Substitutions in an antibody Fv against the copper chaperone CopZ

Our target is the copper chaperone CopZ from Lactobacillales: MKETFTVNRMTCKHCAARVEEGINTLEGIQKVKVNLKKNQATVKFDESTVDLETIKNKVKETGYEVEV

Our starting Fv, numbered sequentially along each chain, is: VH: QVQLQQSGPRLVRPSQTLSLTCAISGDSVGSDMAGWSWIRQSPSRGLEWLGRTVYKGSWLNDYAVSVKSRITVNPDTSRNQFTLQLNSVTPEDTALYYCARHFNDDEGMSEALYYWGQGTLVTVSS VL: QSALTQPASVSGSPGQSITISCTGTSSDVGALKFVSWYQQHPDKAPKVLLYEASKRASGVSSRFSGSKSGNTASLTISGLQAEDQADYHCSSVIGGNSLVFGGGTKLTVL

Predicted structure:
Amino acid sequence: MKETFTVNRMTCKHCAARVEEGINTLEGIQKVKVNLKKNQATVKFDESTVDLETIKNKVKETGYEVEV
Amino acid sequence: QVQLQQSGPRLVRPSQTLSLTCAISGDSVGSDMAGWSWIRQSPSRGLEWLGRTVYKGSWLNDYAVSVKSRITVNPDTSRNQFTLQLNSVTPEDTALYYCARHFNDDEGMSEALYYWGQGTLVTVSS
Amino acid sequence: QSALTQPASVSGSPGQSITISCTGTSSDVGALKFVSWYQQHPDKAPKVLLYEASKRASGVSSRFSGSKSGNTASLTISGLQAEDQADYHCSSVIGGNSLVFGGGTKLTVL
């Protein structure tokens, strides 16, 4: 499954890297790409192992805002 | 060349608001993704980052958890400066205060604090 | 706990190499590739030496180098000189957007 969602408050390149690293700690993540200028994260994942809500919650735990 | 010049009072009474100003030359406070931070230093806590303002489509502020309830960092584009307000100070807020600008490369703002003001020693006492 | 841990002091003789460590102590400290190192002489503001663990700031001598392994970043000063006697601070990012500093390391050149 491939989903794109908004991640607000990313001001810096280490912010984007932390979001990628945080998401990549989850089981079932296949690919993560963060677009700093567009405030977007795109995730490919195995929906039988992880769901989008879990991915979004991980981003919030790393210190950023996620739109529902 | 970016230069940061600090000003503000050096003695503040407990329970009052500490206000400091950082005047900028060689850059604009509103430059895209330019980060402007306040840091303080004391013998007991060392260097302590307090907060930052940065423009990215809008003004985004971040504050250290330890001071989040009492701090405001404000940009002022008309005077090309940014300010620190720290409310309800106690003697524990006695420190050498610095303003600083983050480094930027072609990908955006770095964590590194590249340009620093001269420092302002603020004493909080009766 | 979310602090960066540095040794309180290190010492070396002129011409030697020394290494100062900076260890993340909690999950709040991210990957240490976004570590900065600062030199601070008495009564002066800190001066950035390195950022992103190993990139030298403009005008910084190649005698200063940085690396990371696991949750520990290291600053190495080669060819130690008297003027290297100073305090050294590491910093990193926590909570997404917040900076934290290590406790600092006093370098004495003997």
């Amino acid at each position: 499954m491939k989903e794109t969602f908004t991640v607000n408050r990313m001001t810096c390149k280490h912010c984007a890297a932390r979001v990628e690293e945080g998401i990549n700690t989850l089981e079932g993540i296949q690919k993560v790409k963060v677009n700093l200028k567009k405030n977007q994260a795109t995730v490919k994942f195995d929906e039988s192992t992880v769901d989008l809500e879990t991915i979004k919650n991980k981003v919030k735990e790393t210190g950023y805002e996620v739109e529902v | 060349q970016v230069q940061l010049q600090q000003s503000g009072p050096r003695l503040v009474r407990p329970s009052q608001t500490l206000s400091l100003t950082c005047a900028i030359s060689g850059d604009s406070v509103g430059s895209d993704m330019a980060g402007w931070s306040w840091i303080r230093q004391s013998p007991s806590r060392g260097l302590e980052w307090l907060g930052r303002t940065v423009y990215k489509g809008s003004w985004l502020n971040d504050y250290a958890v330890s001071v989040k309830s009492r701090i405001t960092v404000n940009p002022d584009t008309s005077r090309n400066q940014f300010t620190l307000q720290l409310n309800s100070v106690t003697p524990e807020d006695t420190a050498l205060y610095y303003c600083a600008r983050h480094f930027n490369d072609d990908e955006g703002m770095s964590e590194a604090l590249y340009y620093w003001g001269q420092g302002t020693l603020v004493t909080v006492s009766s | 706990q979310s602090a960066l841990t540095q040794p309180a002091s290190v010492s070396g003789s002129p011409g030697q190499s020394i290494t100062i460590s900076c260890t993340g102590t909690s999950s709040d400290v991210g990957a240490l590739k976004f570590v900065s190192w600062y030199q601070q002489h008495p009564d002066k503001a800190p001066k950035v030496l390195l950022y992103e663990a190993s990139k030298r700031a403009s005008g910084v001598s190649s005698r200063f180098s940085g690396s990371k392994s696991g949750n520990t970043a290291s600053l190495t000063i080669s060819g130690l000189q008297a003027e290297d006697q100073a305090d050294y601070h590491c910093s990193s990012v926590i909570g997404g957007n917040s900076l934290v500093f290590g406790g600092g390391t006093k370098l004495t050149v003997l």

Every structure and every verdict on binding here comes from prediction, and none has been measured.

1. With the starting design as our parent and baseline, VH M109L keeps predicted affinity about where it is. In CDR-H3, VH Met109 rests against the target's Thr11 and Cys12, and its backbone hydrogen-bonds to that of target Lys13. Leucine gives up Thr11 but retains the rest, so a similarly sized aliphatic side chain seems an adequate stand-in. We keep methionine.

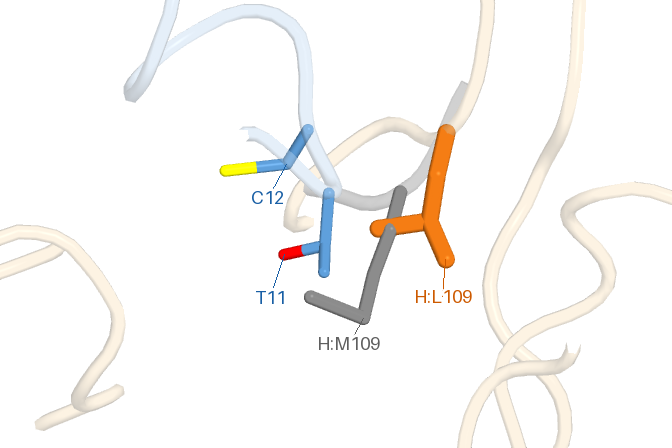
VH M109L is shown with the old side chain in gray, the new one in orange, and target Thr11 and Cys12 in blue. Throughout, dashed lines are the polar contacts of just the one model drawn; a bond that most other predictions lack is treated as absent in the text.

2. Per the model, VL G30V probably boosts affinity for the target. The glycine, in CDR-L1, has no lasting contact with CopZ, whereas valine reaches the target's helical residues Ala17, Arg18 and Glu21. Even charged residues have hydrocarbon stretches, and covering these along with the alanine plausibly outweighs the loss of a backbone hydrogen bond from VL Gly96 to target Tyr64. This variant becomes the parent.

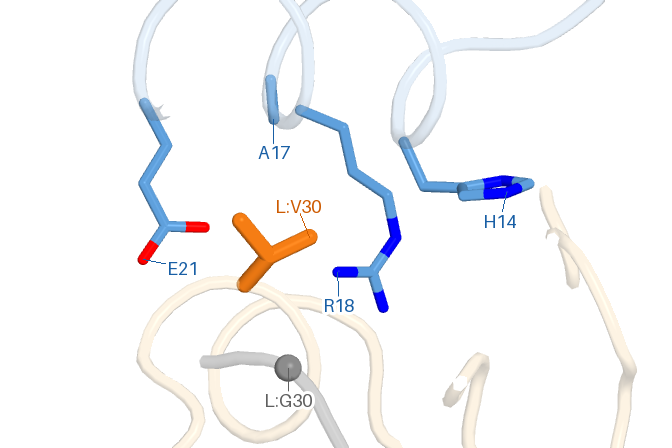
VL G30V is shown by target His14, Ala17, Arg18 and Glu21, with the old binder laid onto the new pose.

3. As far as predicted binding goes, the pair VH S110T and VL N97D is beneficial. VH position 110, in CDR-H3, only grazes target Lys13 with either side chain. In CDR-L3, VL Asn97 hydrogen-bonds to target Tyr64, while aspartate just brushes Thr11, Cys12, Cys15 and Tyr64. These contacts don't explain the gain, and we can't credit either substitution alone. Both go forward.

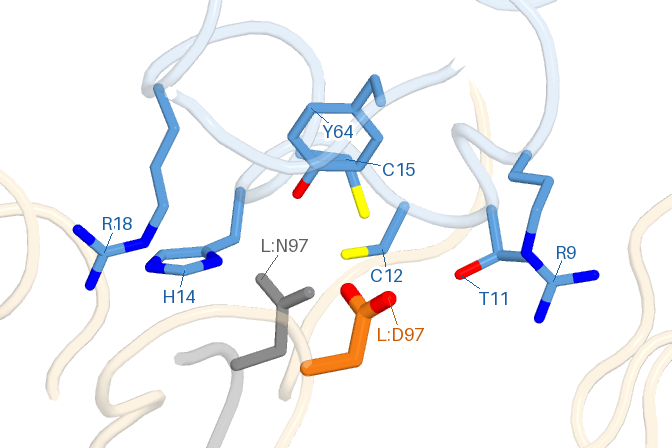
VL N97D is shown among target residues including Thr11, Cys12, Cys15 and Tyr64.

4. Against this parent, VL I94E with VL G96Q leaves computed affinity near baseline. Both sit in CDR-L3. Glutamate skims target Arg18, where isoleucine has no settled contact. Glutamine keeps glycine's backbone hydrogen bond to target His14, and also lies against and hydrogen-bonds to target Gly63 and Tyr64. Meanwhile, VL Val93 loses its backbone bond to that histidine. The added contacts bring no clear advantage, so we take neither substitution.

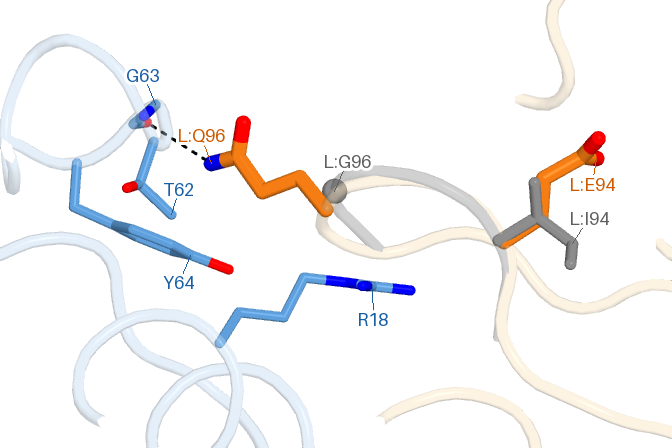
VL I94E and VL G96Q are shown with target Arg18, Thr62, Gly63 and Tyr64.

5. Per the model, VH R52V together with VL G95Y probably does not alter affinity. In CDR-H2, valine drops the arginine's faint contact with target Thr11. In CDR-L3, tyrosine trades glycine's backbone hydrogen bond to target Arg18 for a glancing touch. The backbones of VL Val93 and VL Gly96 also release target His14, so these bonds appear dispensable, unless something compensates. The parent stands.

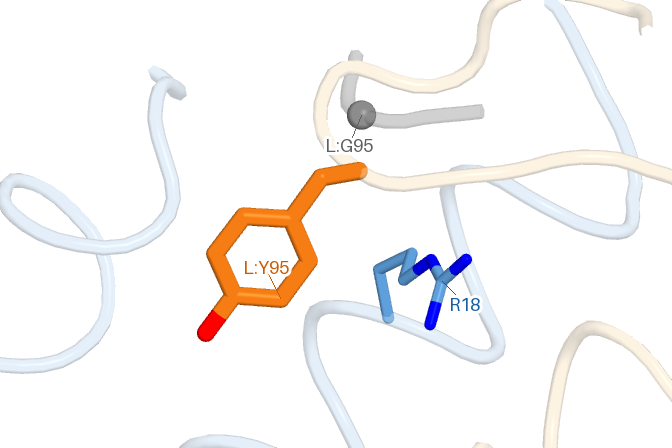
VL G95Y is shown next to target Arg18.

6. For predicted binding, combining VH K56F and VL A31D is strongly detrimental. VH Lys56, in CDR-H2, hydrogen-bonds to target Asn39 and the backbones of Met10 and Leu36. Phenylalanine leans on Met10, Thr11 and Asn39, but its ring cannot donate those bonds. In CDR-L1, aspartate replaces an unengaged alanine and brings negative charge near target Glu21. VL Asp28 also loses its salt bridge to target Arg18, and VL Val30 leaves target Ala17 and Glu21. Either substitution could be responsible, and we discard both.

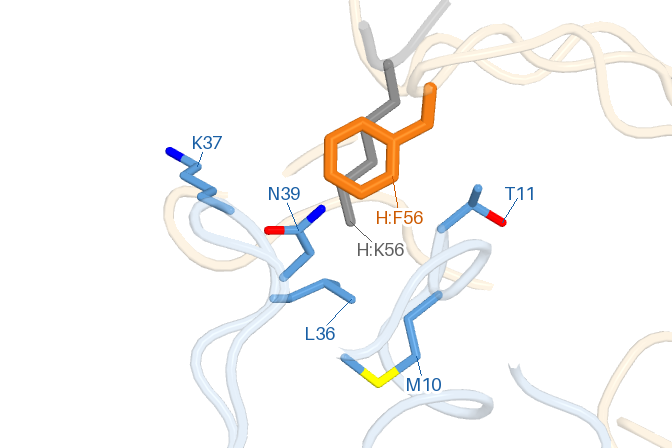
VH K56F is shown with target Met10, Thr11, Leu36, Lys37 and Asn39.

7. With the parent as baseline, VH M109F sharply lowers predicted affinity. Like methionine, phenylalanine touches target Thr11 and Cys12 and keeps the backbone bond to Lys13. VL Val93 and VL Gly96 lose their bonds to target His14, but that also happens in round 5 without a penalty. The contacts therefore explain little. Since leucine is tolerated, a rigid, bulky ring may simply fit poorly here. Methionine stays.

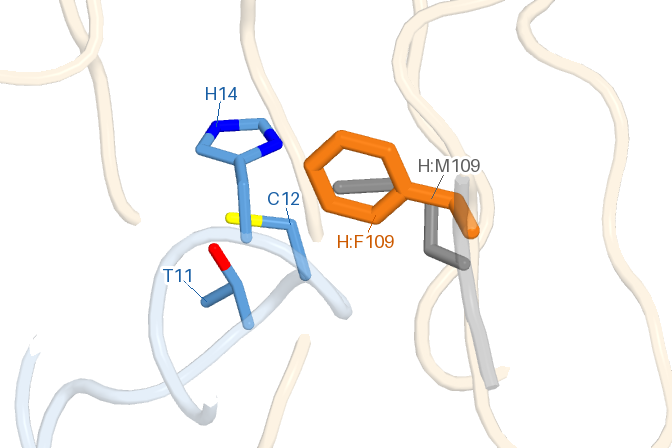
VH M109F is shown beside target Thr11, Cys12 and His14.

8. The model suggests that VH D106E probably leaves affinity unchanged. This CDR-H3 residue hydrogen-bonds to target Lys37 through its backbone, before and after. Lengthening the side chain preserves both that backbone and the negative charge, which is presumably why it matters so little. We stay with aspartate.

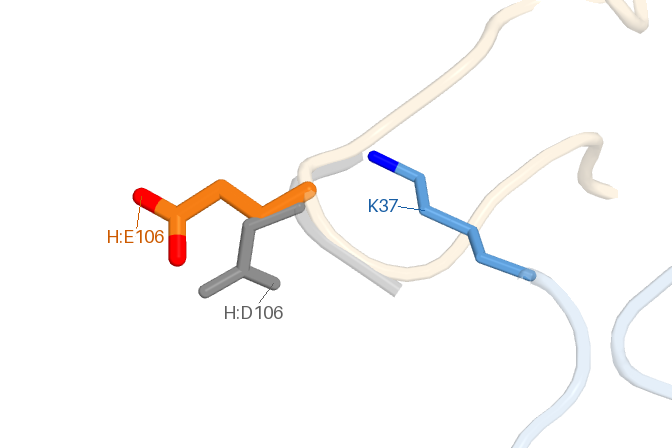
VH D106E is shown with target Lys37.

9. As far as modelled binding goes, VH L60F is beneficial. Leucine and phenylalanine both lie against the target's loop residues Arg9 and Thr11 from CDR-H2. A broad, flat ring may cover that surface better, and aromatic rings generally pair well with arginine. Nearby, VH Lys56 gains contact with target Thr11 as VH Met109 loses it, while VL Val93 gives up its backbone bond to target His14. Phenylalanine joins the parent.

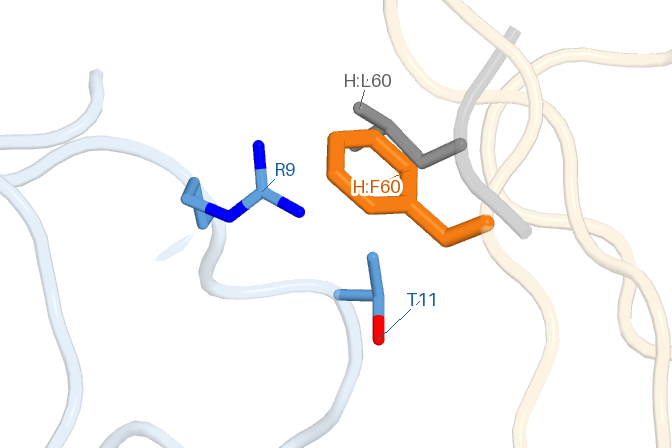
VH L60F is shown alongside target Arg9 and Thr11.

10. Relative to that parent, VH K56Y greatly lowers computed affinity. Lysine's hydrogen bonds to target Met10, Leu36 and Asn39 disappear, as does its contact with Thr11, and tyrosine bonds instead to the backbone of Lys37. Across the interface, VL Asp28 loses target Arg18, and VL Val30 loses both that arginine and Ala17. Here the lysine changes alone, so we can infer that its slender chain and charged tip anchor the Fv in a way tyrosine cannot. We keep lysine.

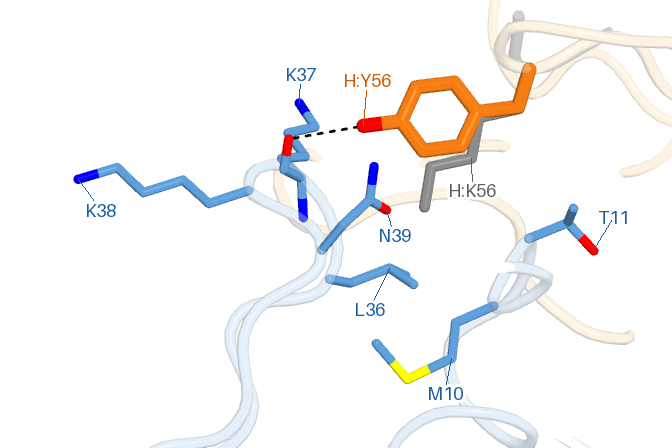
VH K56Y is shown with target Met10, Thr11 and Leu36 through Asn39.

11. Per the model, VL F34D probably lowers affinity by a wide margin. VL Phe34, in CDR-L1, covers Lys13, His14 and Ala17 on the target's helix, while aspartate offers only a hydrogen bond to His14. VL Asp28 and VL Val30 suffer the same losses as in round 10. New contacts, of VL Lys33 with target His14 and VH Lys56 with target Met10, apparently cannot replace the ring's nonpolar surface. Phenylalanine remains.

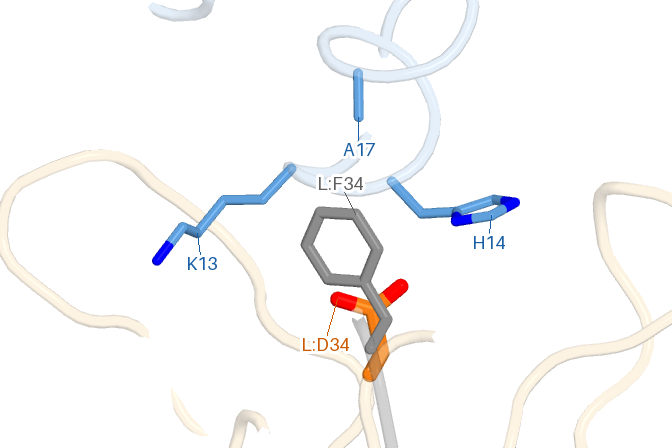
VL F34D is shown facing target Lys13, His14 and Ala17.

12. For predicted binding, VL V30I is neutral. Isoleucine holds valine's contacts with target Ala17, Arg18 and Glu21 and extends to His14. Elsewhere, VH Lys56 slips off target Thr11, and VL Val93 loses a backbone hydrogen bond to target Arg18. Either branched hydrophobic side chain seems to cover this patch well enough, so valine stays.

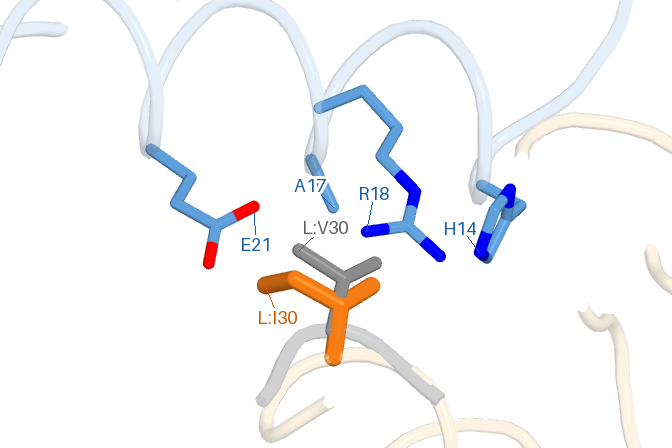
VL V30I is shown with target His14, Ala17, Arg18 and Glu21.

13. Compared with the parent, VL I94Q holds expected affinity at baseline. Isoleucine and glutamine each make only marginal contact with target Arg18, though the neighboring VL Val93 loses its backbone bond to that arginine. A side chain so lightly engaged can apparently be polar or nonpolar. We leave the parent alone.

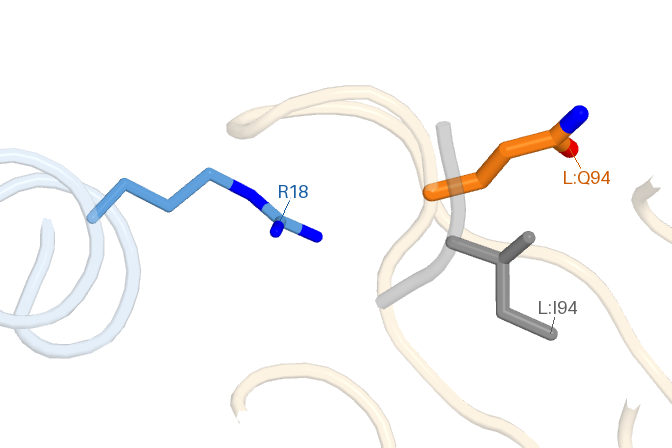
VL I94Q is shown near target Arg18.

14. According to the model, VL I94L probably makes no real difference to affinity. Where isoleucine only grazes target Arg18, leucine hydrogen-bonds to it through the backbone, while VL Val93 lets go of it. In effect the bond moves along the loop, which looks like an even trade. We retain isoleucine.

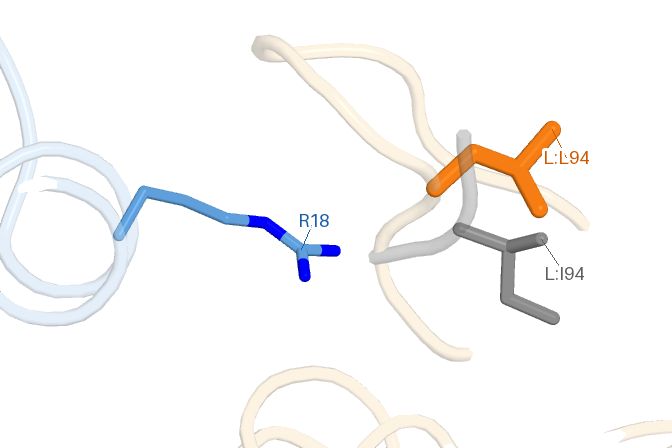
VL I94L is shown beside target Arg18.

15. As far as computed binding goes, VH M33L is neutral. VH Met33, in CDR-H1, nestles against target Leu36, whereas leucine meets Thr11 and Lys37 instead. A medium-sized hydrophobic side chain seems able to find comparable contact in either arrangement. The parent keeps methionine.

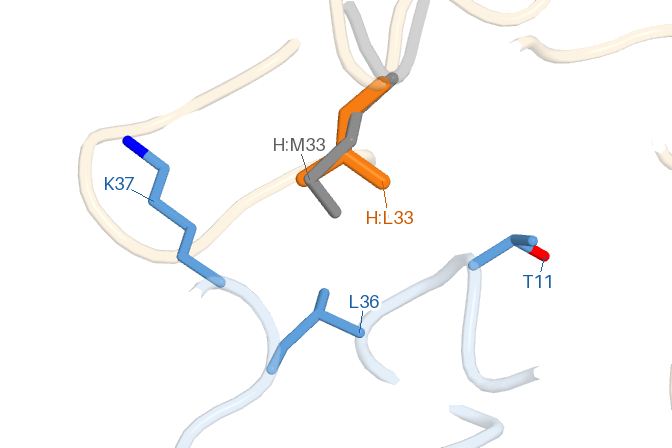
VH M33L is shown with target Thr11, Leu36 and Lys37.

16. With the parent as baseline, VH D32N keeps predicted affinity level. Neither aspartate nor asparagine makes a persistent contact with CopZ from this CDR-H1 position. Removing the charge while preserving the shape presumably changes little that the target can feel, and we don't carry it forward.

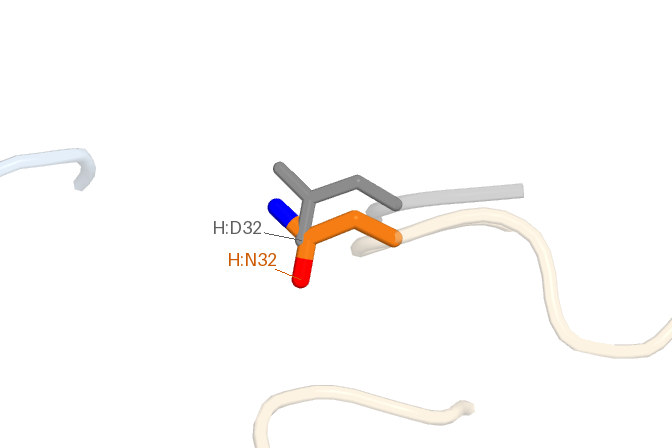
VH D32N is shown with no target residue close enough to draw.

17. Per the model, VL E52Q probably lowers affinity severely. VL Glu52, in CDR-L2, forms a salt bridge with target Lys13, which glutamine scarcely reaches. VH Glu107 also stops pressing against that lysine, and VL Val93 loses its backbone bond to target Arg18. As in round 16, an acid becomes its amide, but this acid has a partner, so the lost charge is the likely cause. Glutamate stays.

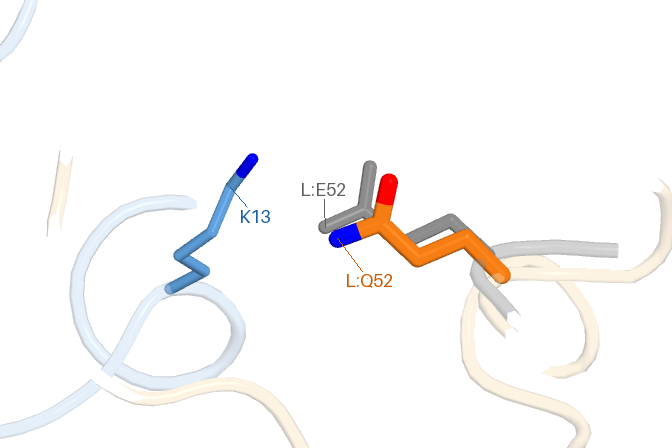
VL E52Q is shown next to target Lys13.

18. For predicted binding, VH M33W is detrimental. Tryptophan keeps methionine's contact with target Leu36 and adds Thr11 and Lys37. VH Lys56 now also rests on target Met10, while VL Val93 loses its bond to target Arg18, as it does in several neutral rounds. The contacts give no clear cause, but since leucine is tolerated, the large indole may crowd this site. We keep the parent.

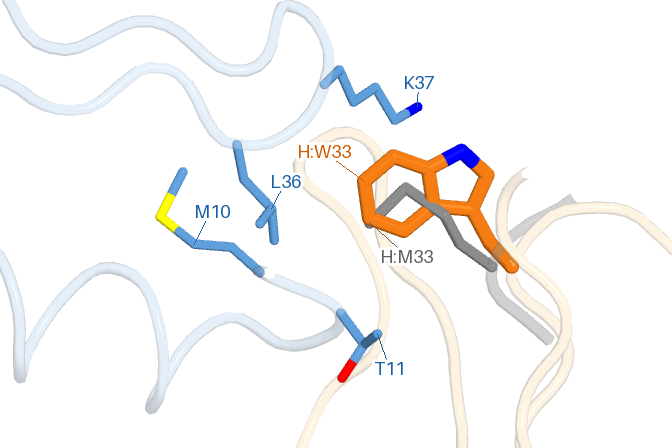
VH M33W is shown among target Met10, Thr11, Leu36 and Lys37.

Our best design overall is therefore the parent from round 9, carrying VH L60F, VH S110T, VL G30V and VL N97D. It is predicted to bind far better than the start, with moderate confidence in the modelled interface.

Here is its sequence: VH: QVQLQQSGPRLVRPSQTLSLTCAISGDSVGSDMAGWSWIRQSPSRGLEWLGRTVYKGSWFNDYAVSVKSRITVNPDTSRNQFTLQLNSVTPEDTALYYCARHFNDDEGMTEALYYWGQGTLVTVSS VL: QSALTQPASVSGSPGQSITISCTGTSSDVVALKFVSWYQQHPDKAPKVLLYEASKRASGVSSRFSGSKSGNTASLTISGLQAEDQADYHCSSVIGGDSLVFGGGTKLTVL

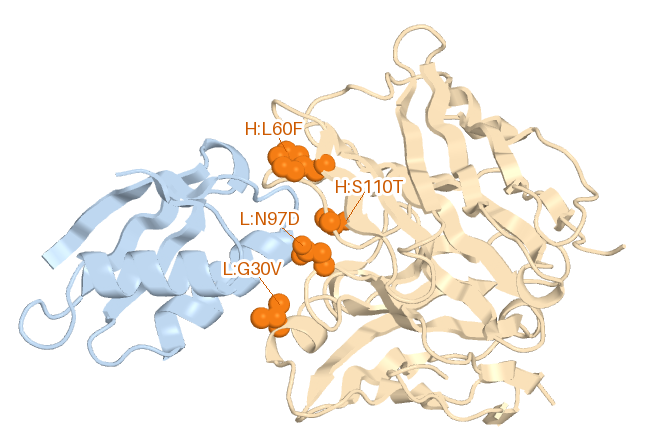
The whole final complex is shown with the target in pale blue, the binder in pale orange, and side chains that differ from the start as orange spheres.

So what does CopZ want from a binder? The predictions favor acidic side chains around target Lys13. VL Glu52 is the tested case, and VH Asp105 and VH Glu107 also form salt bridges there. They favor lysine at VH 56, donating hydrogen bonds to target Asn39 and the backbones of Met10 and Leu36.

Along the target's helix, they favor nonpolar cover, with phenylalanine at VL 34 and valine or isoleucine at VL 30. Over target Arg9 and Thr11, they prefer phenylalanine to leucine at VH 60. At VH 33 and VH 109, methionine or leucine serves. VH Thr110 and VL Asp97 are favored as a pair, with their separate roles unresolved, while VH 32, VH 106 and VL 94 tolerate the substitutions tried.

What the predictions disfavor is neutralizing VL Glu52, trading VL Phe34 for aspartate, or putting bulky aromatic rings at VH 33, VH 56 or VH 109, even where the ring touches more of the target.